# Fitting a nanobody to a DUF1795 protein

The starting design is a 123-residue nanobody that lies across a helix, neighbouring loops and several strands of its target, a DUF1795 domain-containing protein from the Bacteroidota/Chlorobiota group. All structures and binding effects here are computed, not measured.

Target: MGIWNSIFGQKAPVTLSTYENKEANYSIQYPEGWKIETDEAGVLSITSDKFKGGIFISVREGLTFPDQHMEDLILQIEHLPAEWKPRILHGVEKGIRSWYISYTASDHNLTCMSIYKRKGDRLWFVSTETETGLWKNGWNDIIKKILTSFEIASA

Starting nanobody: QVQLVESGGGLVQAGGSLRLSCAASGATSNLIVMTWFRQAPGKEREFVAAVFLVQPGTTYLPSVKGRFTISRDNAKNTVYLQMSSLKPEDTAVYYCGGIARNSRNPGDLYQYWGQGTQVTVSS

Structure prediction before any mutation:
Amino acid sequence: MGIWNSIFGQKAPVTLSTYENKEANYSIQYPEGWKIETDEAGVLSITSDKFKGGIFISVREGLTFPDQHMEDLILQIEHLPAEWKPRILHGVEKGIRSWYISYTASDHNLTCMSIYKRKGDRLWFVSTETETGLWKNGWNDIIKKILTSFEIASA
Amino acid sequence: QVQLVESGGGLVQAGGSLRLSCAASGATSNLIVMTWFRQAPGKEREFVAAVFLVQPGTTYLPSVKGRFTISRDNAKNTVYLQMSSLKPEDTAVYYCGGIARNSRNPGDLYQYWGQGTQVTVSS
Repeated sequence: MGIWNSIFGQKAPVTLSTYENKEANYSIQYPEGWKIETDEAGVLSITSDKFKGGIFISVREGLTFPDQHMEDLILQIEHLPAEWKPRILHGVEKGIRSWYISYTASDHNLTCMSIYKRKGDRLWFVSTETETGLWKNGWNDIIKKILTSFEIASA
Repeated sequence: QVQLVESGGGLVQAGGSLRLSCAASGATSNLIVMTWFRQAPGKEREFVAAVFLVQPGTTYLPSVKGRFTISRDNAKNTVYLQMSSLKPEDTAVYYCGGIARNSRNPGDLYQYWGQGTQVTVSS
């Protein structure tokens, strides 16, 4: 039984569940069975003891920066070494402006992919961290699916 | 923790100049952005200018660009707002705000605020 799976490919489907935060007006899919916690600072984490990394979500208020300077602000927030070669892309989806950043934190063996979404003076941060070996061996598609599932509820 | 203290406000005639200071003390190495805001009576707080502390840069509200200059003195942990060609519509309480490095913490993006300093521009 196991040898057939090894010969003909991996059977490693990750089932996704949905988490909804009505108070902060968002939803996101995450791997079923992962632990959802909110720390005393209000950062939501979705993690597993068997996975180095996780999904981290927070919401910030009072954002009055002009959109054209948001990349500069994101780089200050992230404070990344230039050798990690961070890349930021931006776009607009359903009237919500978004910034996407990705990089590999080589000193921690983690690949990070994050989204910043802005509506008015509110900013949603969704950060993912994945061990780089897992990222290269299929978790990139899973993480992209998770991040694509992140939605801000319409008013 | 970081404490921010503004100074330099006052009464000035239209066309005049003032220099505001925002002195930062405490754990200032964690600051990544310092920003001036203003709030006129009955109005919402308005962004005026920011200076980026990690990768240098400045940005301005369009209506003050060319009249106001934000600058920093890292040795004194102080940010300045040089205001020139002042107009009555610049009358407001001016606040400095600080963003600290902590990309995951929720809540207000500006974690530290000064007490404010009044600027009054007479016609």

Numbering runs sequentially along each chain, not by an antibody scheme. The binder's CDR1 (I32, V33) and CDR2 (F52, V54, Q55) gather around Q76 in the target helix. Framework residues F37 and F47 cover the target's T64–P66 loop, while CDR3 makes backbone hydrogen bonds along its S58–E61 stretch. Each trial modifies the incumbent, the best design so far.

## 1. Q55→G, N105→T, P106→Y

Predicted affinity goes down with Q55→G, N105→T and P106→Y. Binder Q55 and N105 make backbone hydrogen bonds to target Q76 and R60, and P106 nestles against target A41–V43 and S58. Tyrosine may crowd that spot, but the variant cannot be placed reliably.

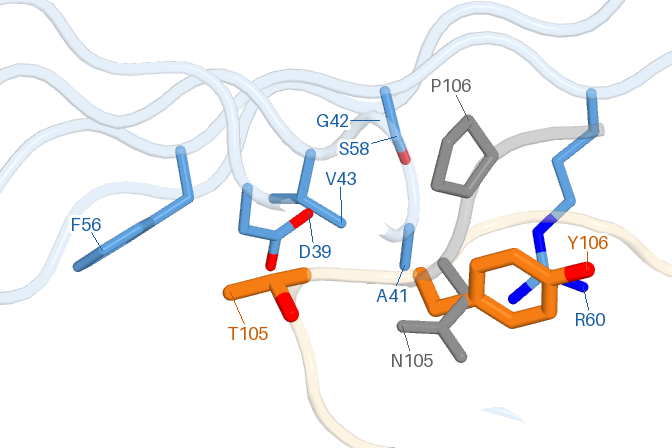
P106→Y and N105→T on the earlier pose near target V43 and R60, with old side chains gray, new ones orange and target residues blue. The close-ups each come from a single predicted structure, whose polar contacts are dashed; the text counts only contacts that most of the models share.

## 2. F52→H, Q55→T, N105→W

Put simply, F52→H, Q55→T and N105→W loosen predicted binding. Binder F52 rests against target F65, D72 and Q76, which a more polar histidine may suit less well. With no dependable pose, the other swaps remain suspects too.

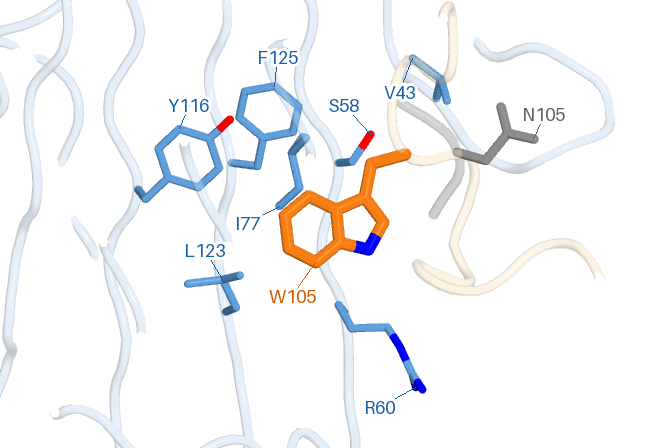
N105→W near target V43, S58 and R60.

## 3. I32→R, S103→P, R104→K

Per the model, I32→R, S103→P and R104→K probably impair recognition. Binder I32 touches target Q76 and I77, S103 only grazes the surface, and R104's backbone bonds to target S58. A charge against the helix or a stiffened CDR3 could be costly, though the new geometry is uncertain.

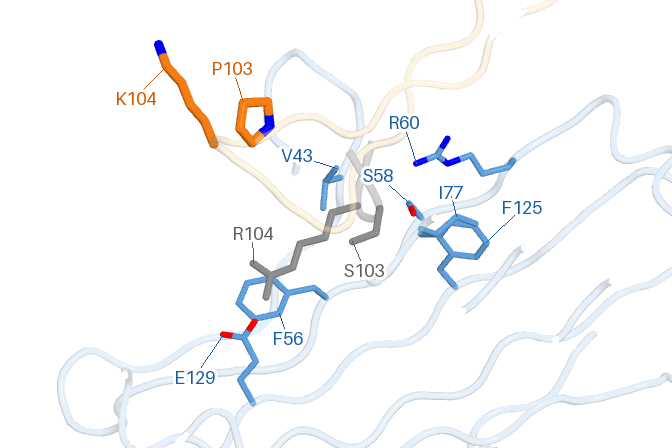
R104→K and S103→P on the earlier pose, near target S58 and R60.

## 4. V54→S, D108→N

In summary, V54→S with D108→N leaves predicted binding about level, and the starting design stays. Serine could keep V54's backbone bond to target Q76, and binder D108 has little contact to lose here, but no trustworthy pose confirms this.

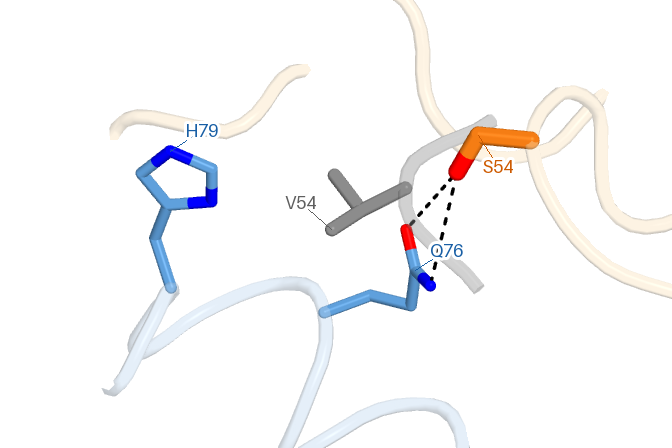
V54→S beside target Q76 and H79.

## 5. R104→S, Q111→E

R104→S with Q111→E is expected to bind far more tightly, and becomes the incumbent. Binder Q111 merely brushes target R60, whereas glutamate lies against target L63 and hydrogen-bonds to T64 and its backbone, a natural job for a carboxylate. Position 104 gives up its bond to target S58.

The whole pose also shifts: binder T35 and I99 reach target F65, while N102 and N105 lose their backbone bonds to target R60. Neither swap can take sole credit.

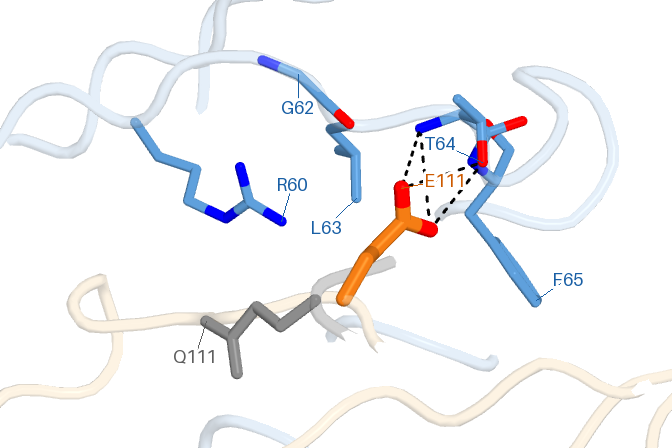
Q111→E near target L63 and T64, with the old binder laid onto the new pose.

## 6. I32→A, F52→S

Predicted affinity falls steeply with I32→A and F52→S. Between them, the original side chains cover target F65, D72, Q76 and I77. Shrinking both plausibly strips away that packing, and no convincing pose emerges.

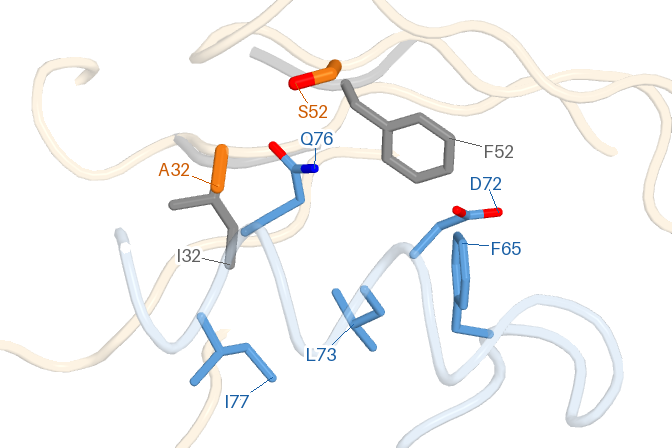
I32→A and F52→S on the earlier pose, near target F65, Q76 and I77.

## 7. I32→H, L53→T, L109→D

Simply put, I32→H, L53→T and L109→D make the modelled grip much weaker. Binder I32 and L109 both touch target I77, while L53 is peripheral. Burying aspartate by that hydrophobic residue would be expensive, although the variant's placement is unresolved.

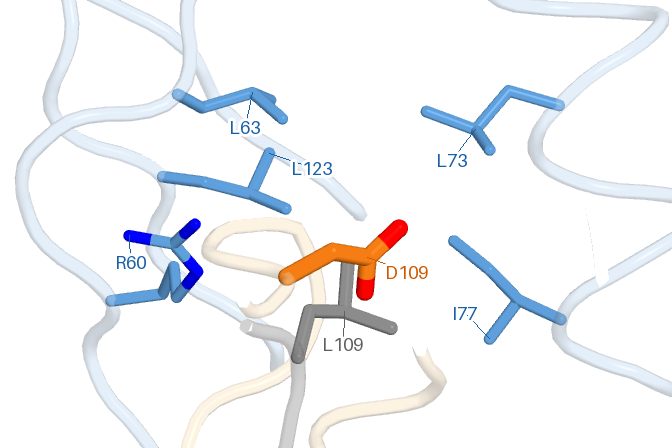
L109→D on the earlier pose, among target R60, I77 and L123.

## 8. I32→V, Q55→I, N105→Y

According to the model, I32→V, Q55→I and N105→Y probably enhance recognition greatly, and all are carried forward. Binder V32 still touches target Q76 and I77. I55 keeps the contact with target L75 and the backbone bond to Q76, trading a bond to target L80's backbone for packing on H79. Y105 extends the contact at target V43 to F56.

Broader nonpolar contact may explain the gain, together with binder D108's new hydrogen bond to target S58 and salt bridge to R60.

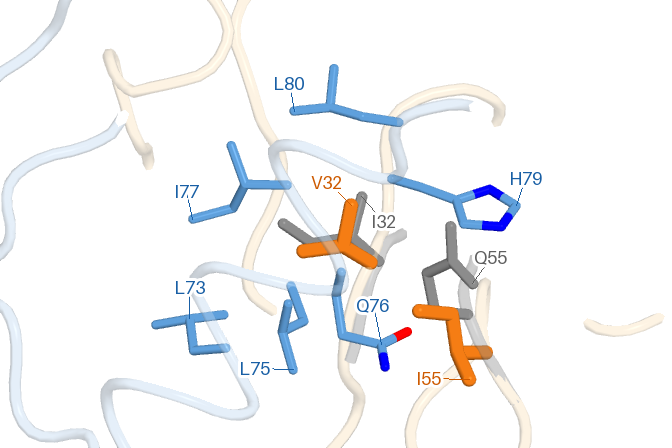
Q55→I and I32→V near target L75, Q76, I77 and H79.

## 9. V32→L, Y105→N

For V32→L with Y105→N, the predicted direction is sharply downward. The binder loses the ring that covers target V43 and F56 and adds bulk beside the helix. Earlier designs dock with N105, so the missing ring alone may not explain why this one finds no clear pose.

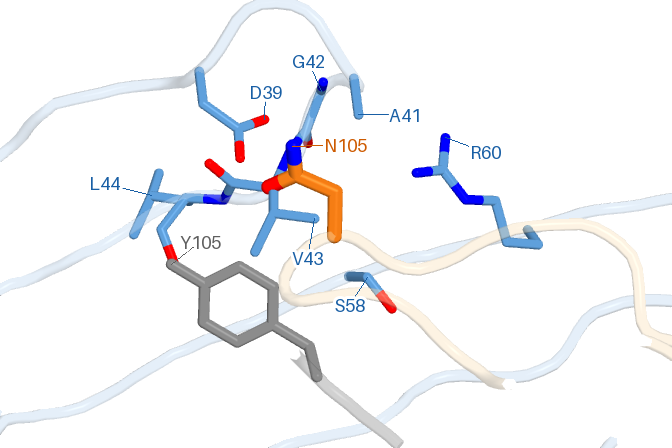
Y105→N on the earlier pose, near target A41 and V43.

## 10. V54→Y, T59→N

V54→Y with T59→N is predicted to bind far less tightly. Binder V54 fits against target Q76 and H79, and T59 hydrogen-bonds to target H69. Tyrosine may be too large, or asparagine wrongly shaped for that bond, but no reliable structure settles it.

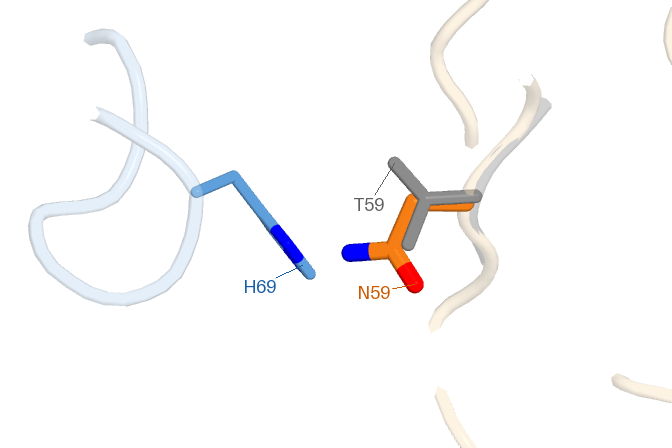
T59→N on the earlier pose, beside target H69.

## 11. A50→P, F52→L, N102→V

Computed affinity drops heavily with A50→P, F52→L and N102→V. Binder A50 and F52 both meet target F65, while N102 hardly reaches the target. Proline could distort the strand, and leucine lacks F52's flat aromatic face, though the resulting pose is in doubt.

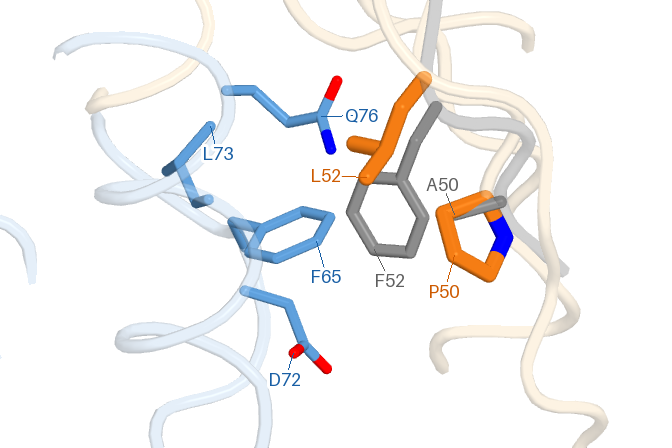
F52→L and A50→P on the earlier pose, near target F65 and D72.

## 12. V33→L, G107→F

In plain terms, V33→L and G107→F make the binder stick far less tightly in the model. L33 adds target L73 to its F65 contact, and F107 reaches target V43, F56, F125 and S127 where glycine only skims the surface. However, binder R101, P106 and Y110 lose interactions with target I77, E78 and R60, respectively, suggesting that the added bulk displaces CDR3.

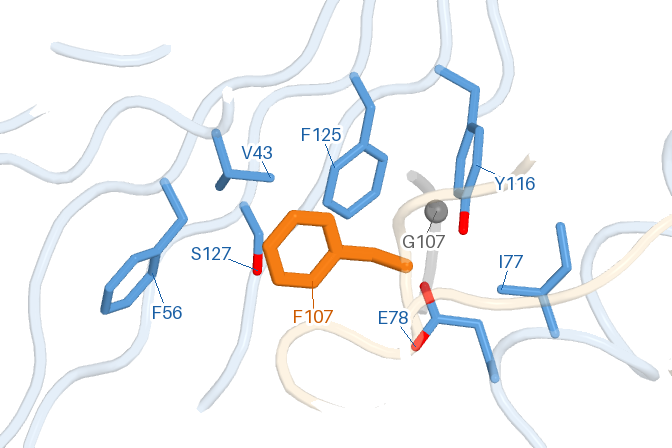
G107→F among target V43, F56, F125 and S127.

## 13. F52→H, V54→Y, I99→P

Per the model, F52→H, V54→Y and I99→P probably impair recognition severely. Binder F52 and V54 flank target Q76, and I99 sits on target F65 and L73. Changing polarity, size and backbone freedom together may disrupt this patch, and no credible placement results.

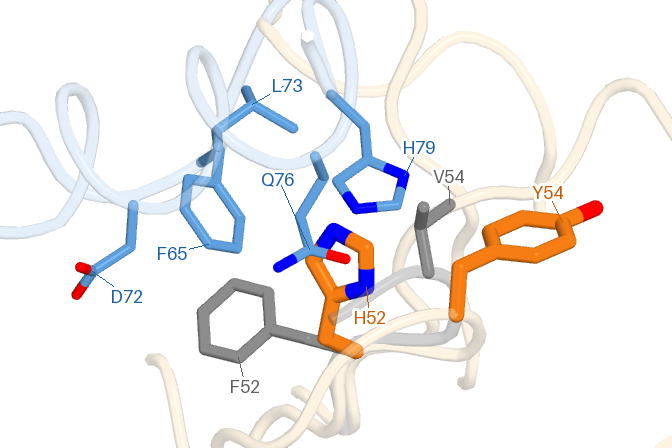
F52→H and V54→Y on the earlier pose, near target F65, Q76 and H79.

## 14. V32→P, N102→Y

In short, V32→P with N102→Y sends predicted binding far downward. Position 32 leaves target Q76 and I77 for H79, Y102 finds no lasting partner, and binder Y110 loses hold of target R60. Proline may reshape CDR1, and binder V33's new helix contacts apparently do not compensate.

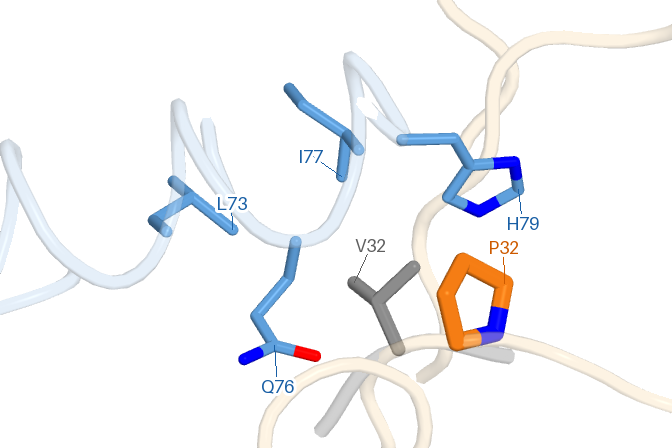
V32→P near target Q76, I77 and H79.

## 15. I55→E, Y105→W, G107→P

I55→E, Y105→W and G107→P are expected to leave binding much looser. Binder E55 keeps the backbone bond to target Q76 but loses the packing on L75 and H79. W105 leaves target V43 and F56 for E78, F125 and E129, while P107 meets target I77 and F125. Binder D108 also loses target S58, so the rearranged CDR3 may fit less well.

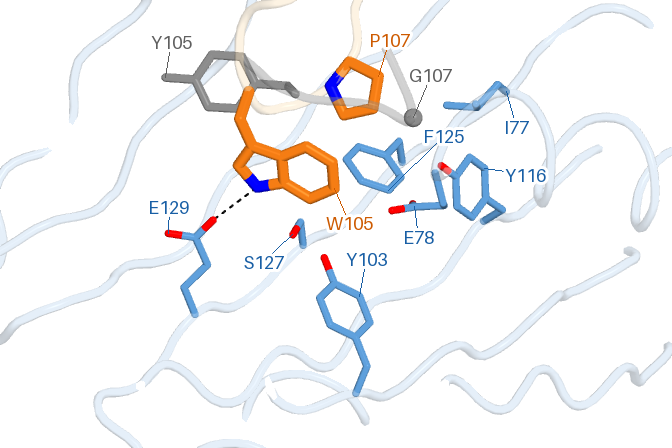
Y105→W and G107→P near target I77, E78, F125 and E129.

## 16. L53→S, I99→V, L109→F

Predicted affinity is down with L53→S, I99→V and L109→F. Binder S53 gains a backbone bond to target Q76, and F109 adds target L63 and L73. Against that, binder V99 and A50 lose target F65, and T59 loses its bond to target H69. Those losses may outweigh the gains.

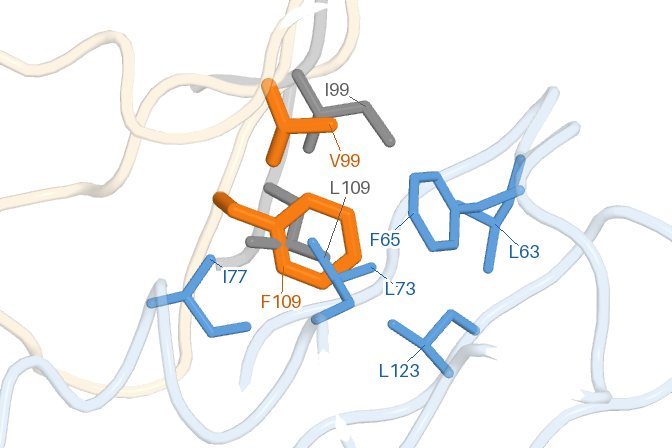
L109→F and I99→V near target L63, F65 and L73.

## 17. S104→R, E111→L

Put simply, S104→R and E111→L tighten predicted binding, giving a new incumbent. Position 104 has no stable contact before or after. L111 gives up glutamate's hydrogen bonds to target T64 and lies against target G62 and L63, a reasonable home for a nonpolar side chain. Binder R45 gains a salt bridge to target D121, although V33, A50 and I99 lose target F65. These mixed changes do not clearly explain the gain.

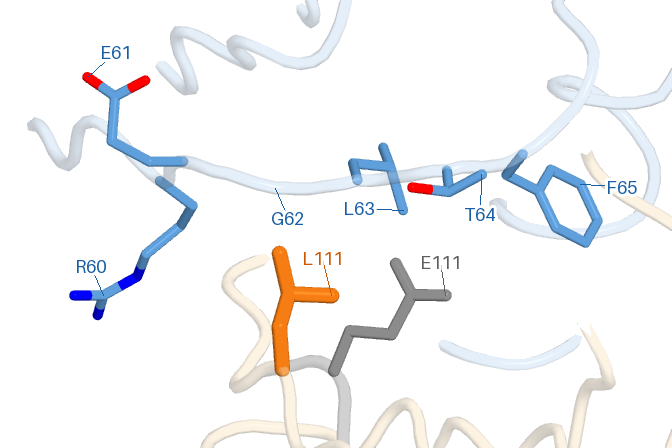
E111→L beside target G62, L63 and T64.

## What this target wants

The best design is the one from trial 17, predicted to bind far better than the start. It carries I32→V, Q55→I, N105→Y and Q111→L, with R104 restored.

Final nanobody: QVQLVESGGGLVQAGGSLRLSCAASGATSNLVVMTWFRQAPGKEREFVAAVFLVIPGTTYLPSVKGRFTISRDNAKNTVYLQMSSLKPEDTAVYYCGGIARNSRYPGDLYLYWGQGTQVTVSS

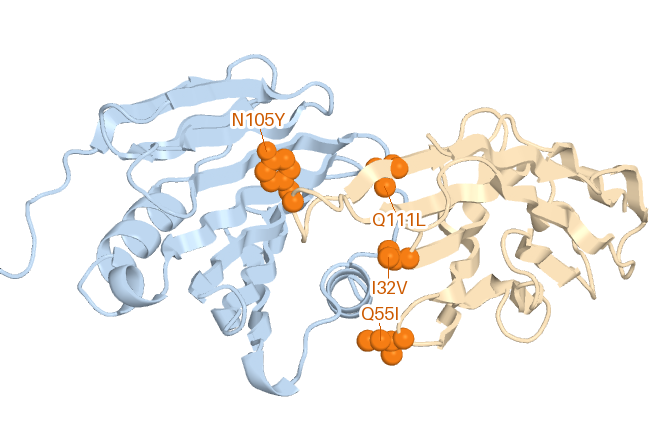
The final complex, with the target pale blue, the binder pale orange and side chains that differ from the start as orange spheres.

Because swaps always come in groups, preferences at single positions are inferences. Around target Q76, the predictions favor branched nonpolar side chains: valine or isoleucine at binder position 32, and isoleucine at 55. They also favor a compact residue at 54, phenylalanine at 52 to span target F65 and the helix, and threonine at 59 for target H69. The binder's F37 and F47 cover the T64–P66 loop and R45 pairs with target D121, though these framework positions go untested.

In CDR3, the predictions favor tyrosine at 105 against target V43 and F56, glycine at 107, and leucine at 109 against target I77 and L123. Binder D108 supplies a charge partner for target R60. Both glutamate and leucine at 111 appear in improved designs, each touching target L63.

The predictions discourage combinations that replace binder F52, put proline at 32, 50, 99, 103 or 107, place large rings at 54 or 107, or add charge at 32, 55 or 109. New contacts at a swapped position are no guarantee of tighter predicted binding, so check what its neighbours lose.